The target was the hemerythrin-like iron-binding protein from Fusibacter.

Target sequence: MIWDESLAVGNEIIDHQHQQLFSIATQLETLFEAYSETDDNYDEIIRILIKLHLYTMKHFEAEEKILEAVDFPGLAMHKKEHQRFILFLERIKVEAIETDRYQTLLDLLAYVVNWIMSHVKGTDSAYVPYLPCEVKL

Starting minibinder: QFKLDEDLVVNAGGLPGADAAIFILRAIEYLGVDVAQEIINALLDFLKNLGNDKKLVKKKMKAIEKILKKHGYKLIAKYFKKKFEREEAKVKAQ

The predicted pose of the binder on its target:
Amino acid sequence: MIWDESLAVGNEIIDHQHQQLFSIATQLETLFEAYSETDDNYDEIIRILIKLHLYTMKHFEAEEKILEAVDFPGLAMHKKEHQRFILFLERIKVEAIETDRYQTLLDLLAYVVNWIMSHVKGTDSAYVPYLPCEVKL
Amino acid sequence: QFKLDEDLVVNAGGLPGADAAIFILRAIEYLGVDVAQEIINALLDFLKNLGNDKKLVKKKMKAIEKILKKHGYKLIAKYFKKKFEREEAKVKAQ
Repeated sequence: MIWDESLAVGNEIIDHQHQQLFSIATQLETLFEAYSETDDNYDEIIRILIKLHLYTMKHFEAEEKILEAVDFPGLAMHKKEHQRFILFLERIKVEAIETDRYQTLLDLLAYVVNWIMSHVKGTDSAYVPYLPCEVKL
Repeated sequence: QFKLDEDLVVNAGGLPGADAAIFILRAIEYLGVDVAQEIINALLDFLKNLGNDKKLVKKKMKAIEKILKKHGYKLIAKYFKKKFEREEAKVKAQ
């Protein structure tokens, strides 16, 4: 996943956190691109998913606080989208990573990349007009 | 901002569950995430007690699993438990 400035929503906290999410997802992409059936990369996969879970919770809490502070009318639906991703992470069956690793890693990567891109590019754009804008003279 | 004590890392090294607990704490530190303090305290308490009675250490591992699940970190709880049990089994097989 490659960060592009056109994805910025104009808030320093949110934009930094989106870049960090892209960085963590790229770690998963890199592991998939280097996939070898002879390597035991079980711990590496799980460790990336733990980083993603931890950072996603941080990001969603920070984003929801910002959206609450600006009275974003779509906050409830935005929270539901966040909850779906957290539920996906909680439902990951670690035993599938042991028994069907290539396919599980492929499915995880596809879901994570598609979710993050759709959320940052699509869903988050709805709140951009509600964010404070600095006036420069 | 949480900072992991490096003396604790050195003293815990090589014991069952140490690498997993250290990884979780370092991820919290590096990512700057605000997790519930009881999670951090339980992981630190586990590391401080790794040289002690095996029944006590296993009880603390189960406490960490419960605390992580309570706060919505089911994936992390599964990882920590599984890593501890695998490493515990390796020690017993020696």

All structures and binding effects below were computed rather than measured, so read them as predictions.

## Candidate 1: D19Y

D19Y, in the binder's second helix, had a strongly negative predicted effect. The aspartate had only grazed target R47, whereas the tyrosine hydrogen-bonded to it. Binder Y79 lost its own hydrogen bond to R47, so the new bond may simply have displaced an existing one.

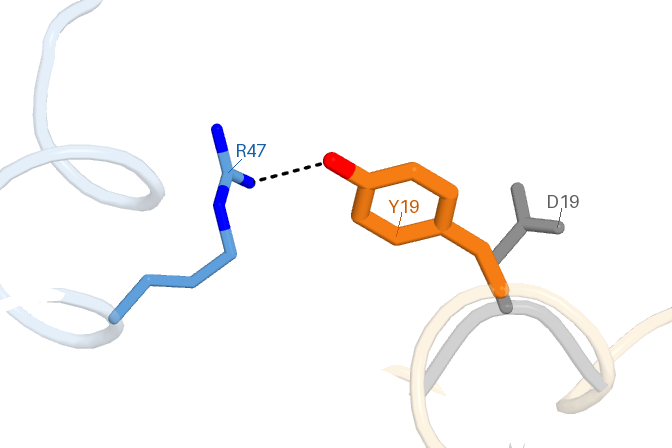
D19Y beside target R47, with the old side chain in gray, the new one in orange and the target in blue. Only one of the repeated predictions is pictured each time, with dashes for its possible hydrogen bonds; the discussion ignores those that don't recur across predictions.

## Candidate 2: L75F and K82V

With L75F and K82V in helix 5, the design was much less likely to bind, by the model. F75 kept the leucine's contacts with target L49 and I92 and added I46, I50 and V94, while V82 gave up a salt bridge to target E98. Crowding or the missing charge could have been responsible.

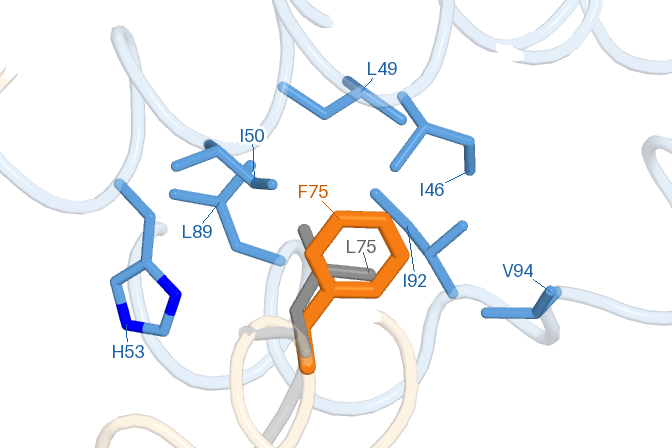
L75F among target I46, L49, I50, I92 and V94.

## Candidate 3: Y79E

The predicted effect of Y79E, also in helix 5, was negative. The tyrosine had rested on target I46 and I50 and hydrogen-bonded to R47; glutamate touched I46 and V94 and bonded to Y42 instead. A charge was probably costly on this largely hydrophobic patch.

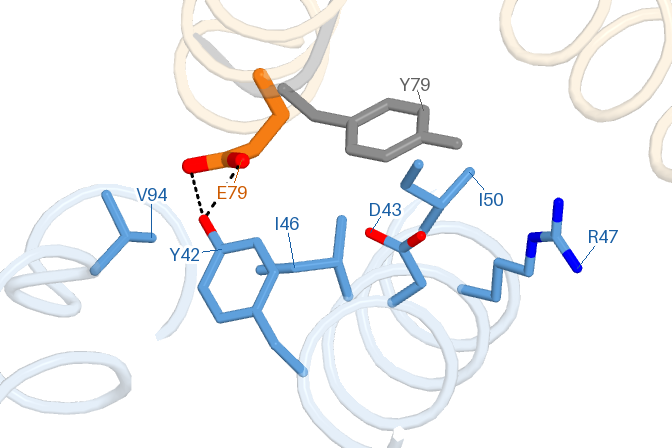
Y79E with target Y42, I46, R47, I50 and V94.

## Candidate 4: L31Y and Y79R

Combining L31Y in helix 2 with Y79R made predicted binding far less likely. In the parent, L31 lay against target K51 and Y55, and Y79 against I46 and I50. The model could not place the variant reliably, leaving no new contacts to interpret.

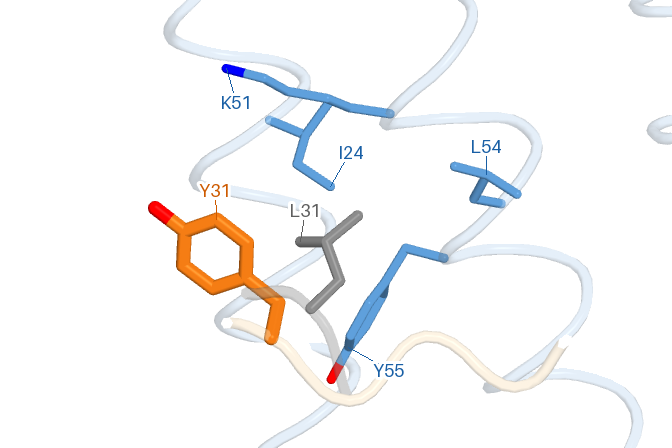
L31Y near target K51, L54 and Y55, with the variant superimposed on the parent's pose.

## Candidate 5: Y30Q

Y30Q, in helix 2, had a positive predicted effect, and this candidate replaced the starting design as the parent. Neither tyrosine nor glutamine held a lasting contact with the target, so the contacts did not explain the gain.

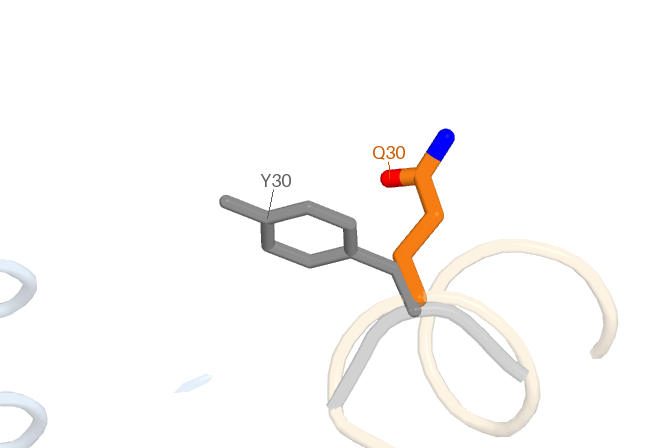
Y30Q, with no target residue near enough to show.

## Candidate 6: L75Y and Y79R

The model rated L75Y with Y79R much less likely to bind. Y75 kept target L49 but exchanged I92 for H53, L89 and E90. R79 lay on target I46 and V94 and hydrogen-bonded to the I92 backbone. Meanwhile, binder F23 left target I50 and K51, and binder I28 left target L54, suggesting that the pair was accommodated at the expense of helix 2.

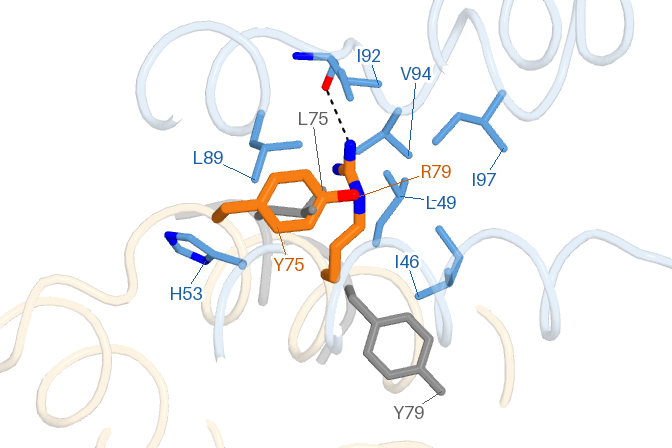
L75Y and Y79R with target I46, L49, H53, L89, I92 and V94.

## Candidate 7: D19Q and V33E

For D19Q together with V33E, in the loop after helix 2, the prediction was sharply negative. D19 had hardly engaged the target, but V33 had nestled against target L54, Y55 and K58. Putting a charge there was a plausible cause, although the variant's placement was uncertain and neither substitution was tested alone.

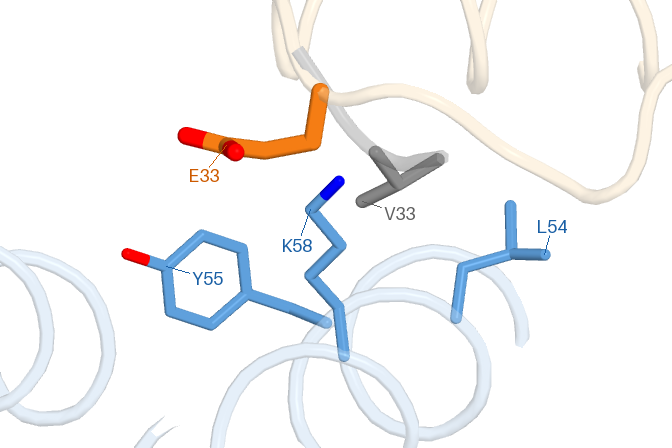
V33E beside target L54, Y55 and K58.

## Candidate 8: I28F

I28F, in helix 2, left the design less likely to bind, by the model. Both side chains touched target L54. Binder L31 and R86 gained packing, but binder Y73 lost target H53 and binder L75 lost target I92, so the larger ring may have nudged the interface out of register.

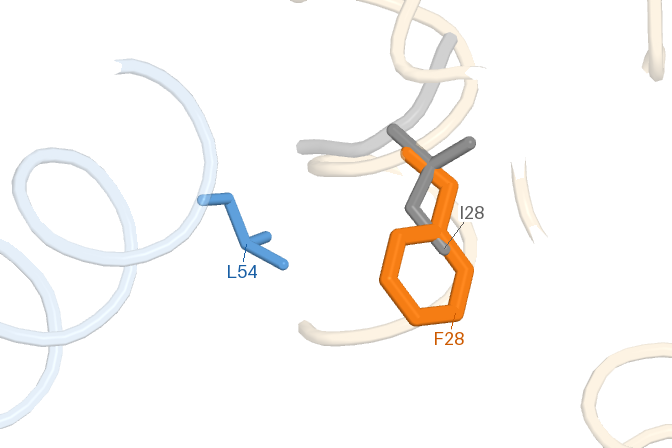
I28F against target L54.

## Candidate 9: K78F and Y79Q

K78F and Y79Q, neighbors in helix 5, had a positive predicted effect and were both carried forward. F78 traded the lysine's hydrogen bond to the target E90 backbone for packing against V94 and E95. Q79 kept target I46 and picked up L49, releasing I50 and R47. Helix 2 contacts changed too, with binder Q30 hydrogen-bonding to target K51. This comparison alone could not apportion the credit.

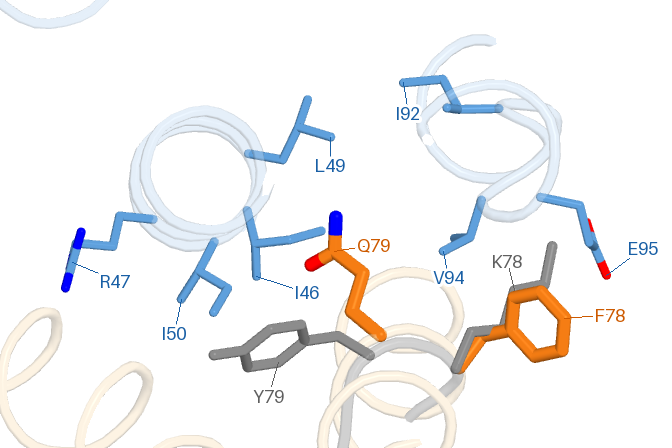
K78F and Y79Q with target I46, R47, L49, I50, V94 and E95.

## Candidate 10: L75V

Predicted binding became far less likely with L75V. In this parent the leucine touched target H53, L89 and I92; valine kept H53 and L89 but met E90 instead of I92. Binder G72 also lost its backbone hydrogen bond to target H53. The shorter side chain probably filled the site poorly.

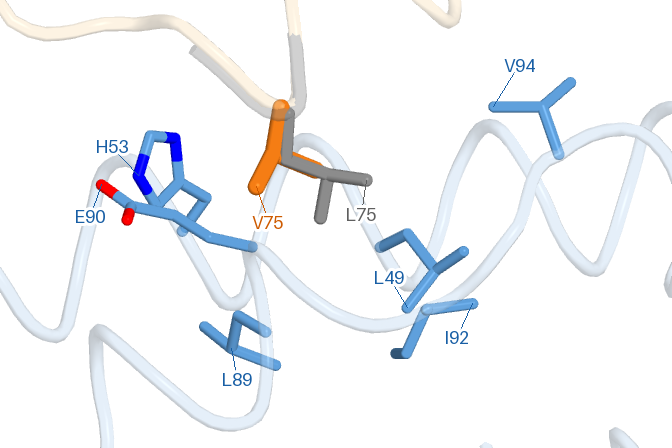
L75V among target H53, L89, E90 and I92.

## Candidate 11: D34W

D34W, in the loop after helix 2, produced a large negative effect in the model. Neither residue engaged the target consistently. Contacts shifted elsewhere, with binder Q30 losing target K51 and binder F78 gaining target I97, but none clearly accounted for the drop.

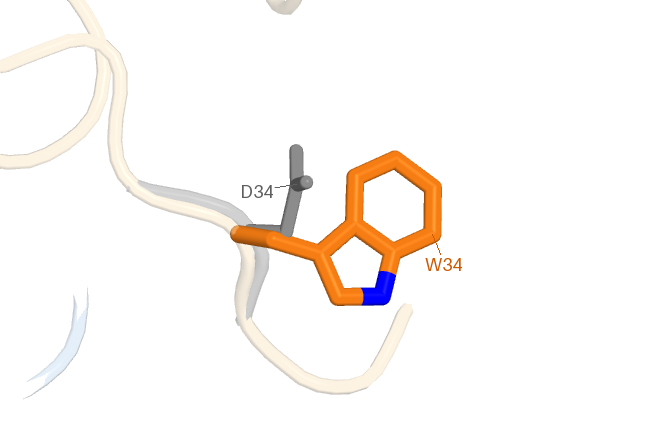
D34W with the parent superimposed on the new pose and no target residue close enough to draw.

## Candidate 12: F23Q and Q79W

Pairing F23Q in helix 2 with Q79W made the design much less likely to bind, by the model. F23 had leaned on target D43 and R47, which Q23 only brushed. W79 kept target I46 and swapped L49 for I50 and V94, while binder L75, K82 and R86 each lost some packing. Removing one ring or adding the other could have done the damage.

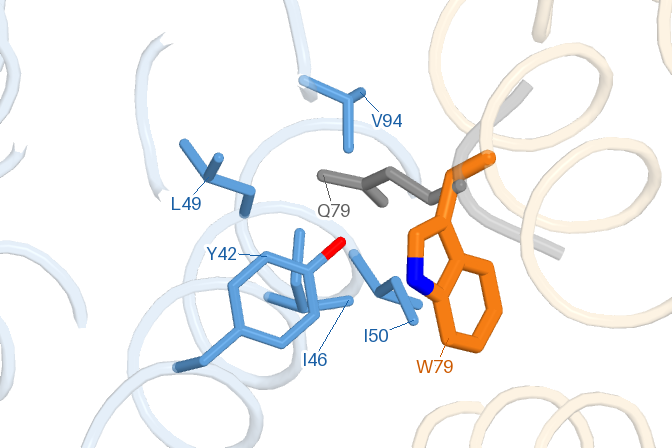
Q79W with target I46, L49, I50 and V94.

## Candidate 13: R86I

Further along helix 5, R86I had a strongly negative predicted effect. The arginine had formed salt bridges with target D40 and E98 and lain against Y42, despite the like charge of nearby R101. Isoleucine made no stable contact, presumably lacking both the reach and the charge.

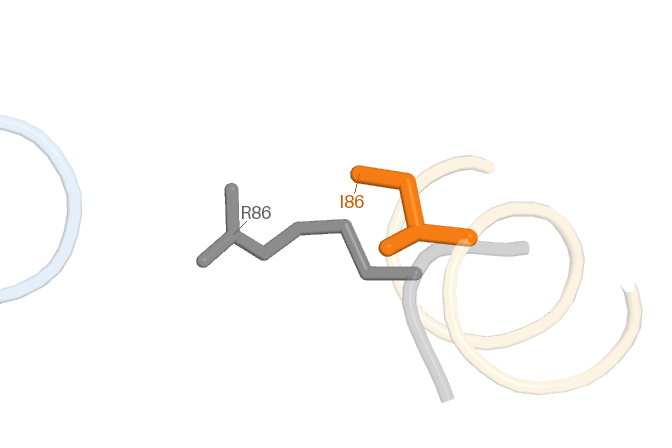
R86I with the parent overlaid on the new pose and no target residue within drawing range.

## Candidate 14: K83F

The model also found K83F, in the same helix, far less likely to bind. The lysine's salt bridge to target D43 disappeared, and phenylalanine found no lasting partner. Binder F23 regained target I50 and K51, but that apparently could not replace the charge pairing.

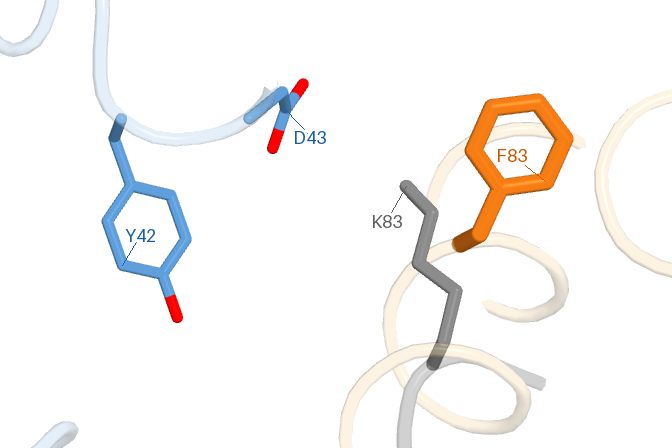
K83F near target Y42 and D43.

## Candidate 15: F78K

F78K restored the original lysine; its predicted effect was positive, and it was kept. K78 retained contact with target V94, released E95 and recovered the hydrogen bond to the E90 backbone. Binder I24 also reached target I50, and binder K90 paired with target D40. Lysine seemed to suit this spot by offering both an aliphatic stem and a hydrogen-bonding tip. The reversion also pointed to Y79Q as the useful half of candidate 9.

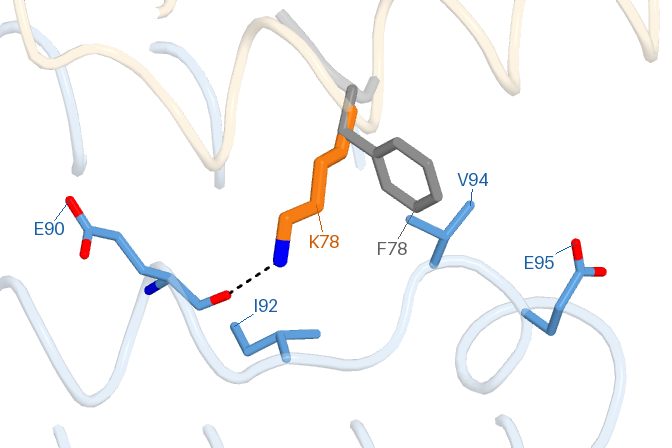
F78K with target E90, I92, V94 and E95.

## Candidate 16: F23L and Y73H

F23L with Y73H, in the loop before helix 5, lowered the predicted likelihood of binding. L23 kept target R47 but lost D43. H73 stayed on target H53 and M57 and hydrogen-bonded to H53, but lost L54, and binder G72's backbone bond to target H53 vanished. Either smaller side chain may have covered too little surface.

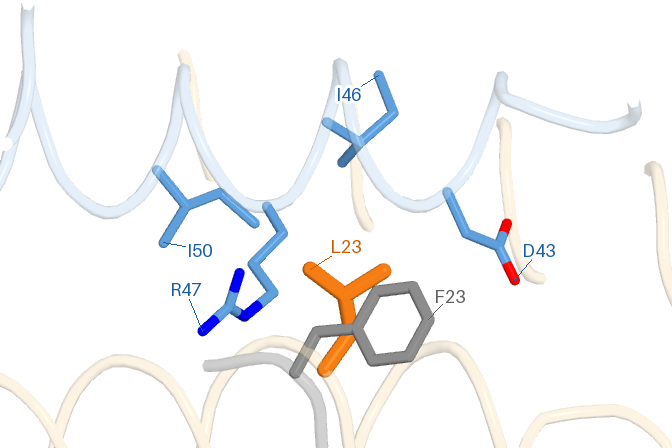
F23L near target D43, I46, R47 and I50.

## What the predictions favor

The best design was candidate 15, which carried Y30Q and Y79Q and was far more likely to bind than the start, by the model.

Final sequence: QFKLDEDLVVNAGGLPGADAAIFILRAIEQLGVDVAQEIINALLDFLKNLGNDKKLVKKKMKAIEKILKKHGYKLIAKQFKKKFEREEAKVKAQ

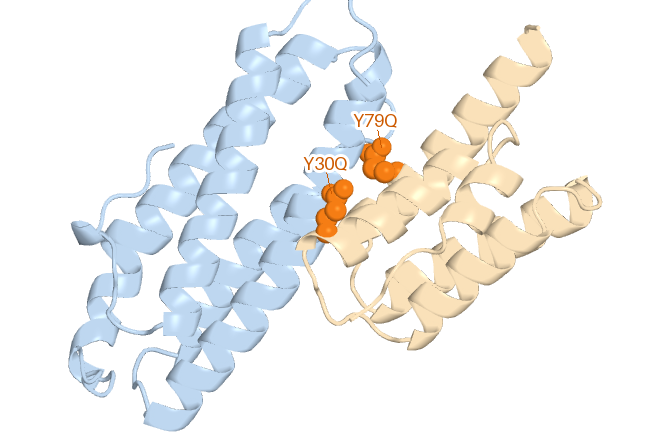
The final complex, with the target in pale blue, the binder in pale orange and the Y30Q and Y79Q side chains as orange spheres.

The predictions favor a closely fitted hydrophobic center. In the confidently modeled final interface, binder L75 sat among target L49, H53, L89 and I92, and binder I76 covered target I50, H53 and L54. Binder L31, V33 and Y73 extended the packing along target K51 to K58, supported by backbone hydrogen bonds from binder G32 and G72, while binder F23 covered target D43 and R47. Leucine is preferred at 75 and isoleucine at 28, although aromatics at 75 were tested only in pairs.

They also favor long, positive side chains along helix 5: K82, K83, R86 and K90 facing target D40, D43 and E98, and K78 reaching the target E90 backbone. Neutral, moderately sized glutamine did best at binder position 79, and glutamine helped at 30 for reasons that remained unclear.

On these predictions, avoid hydrophobic replacements at binder positions 78, 83 and 86, an acid at 79 and tryptophan at 34. Be wary of adding bulk just to gain contacts, since larger residues often came with losses elsewhere in the interface.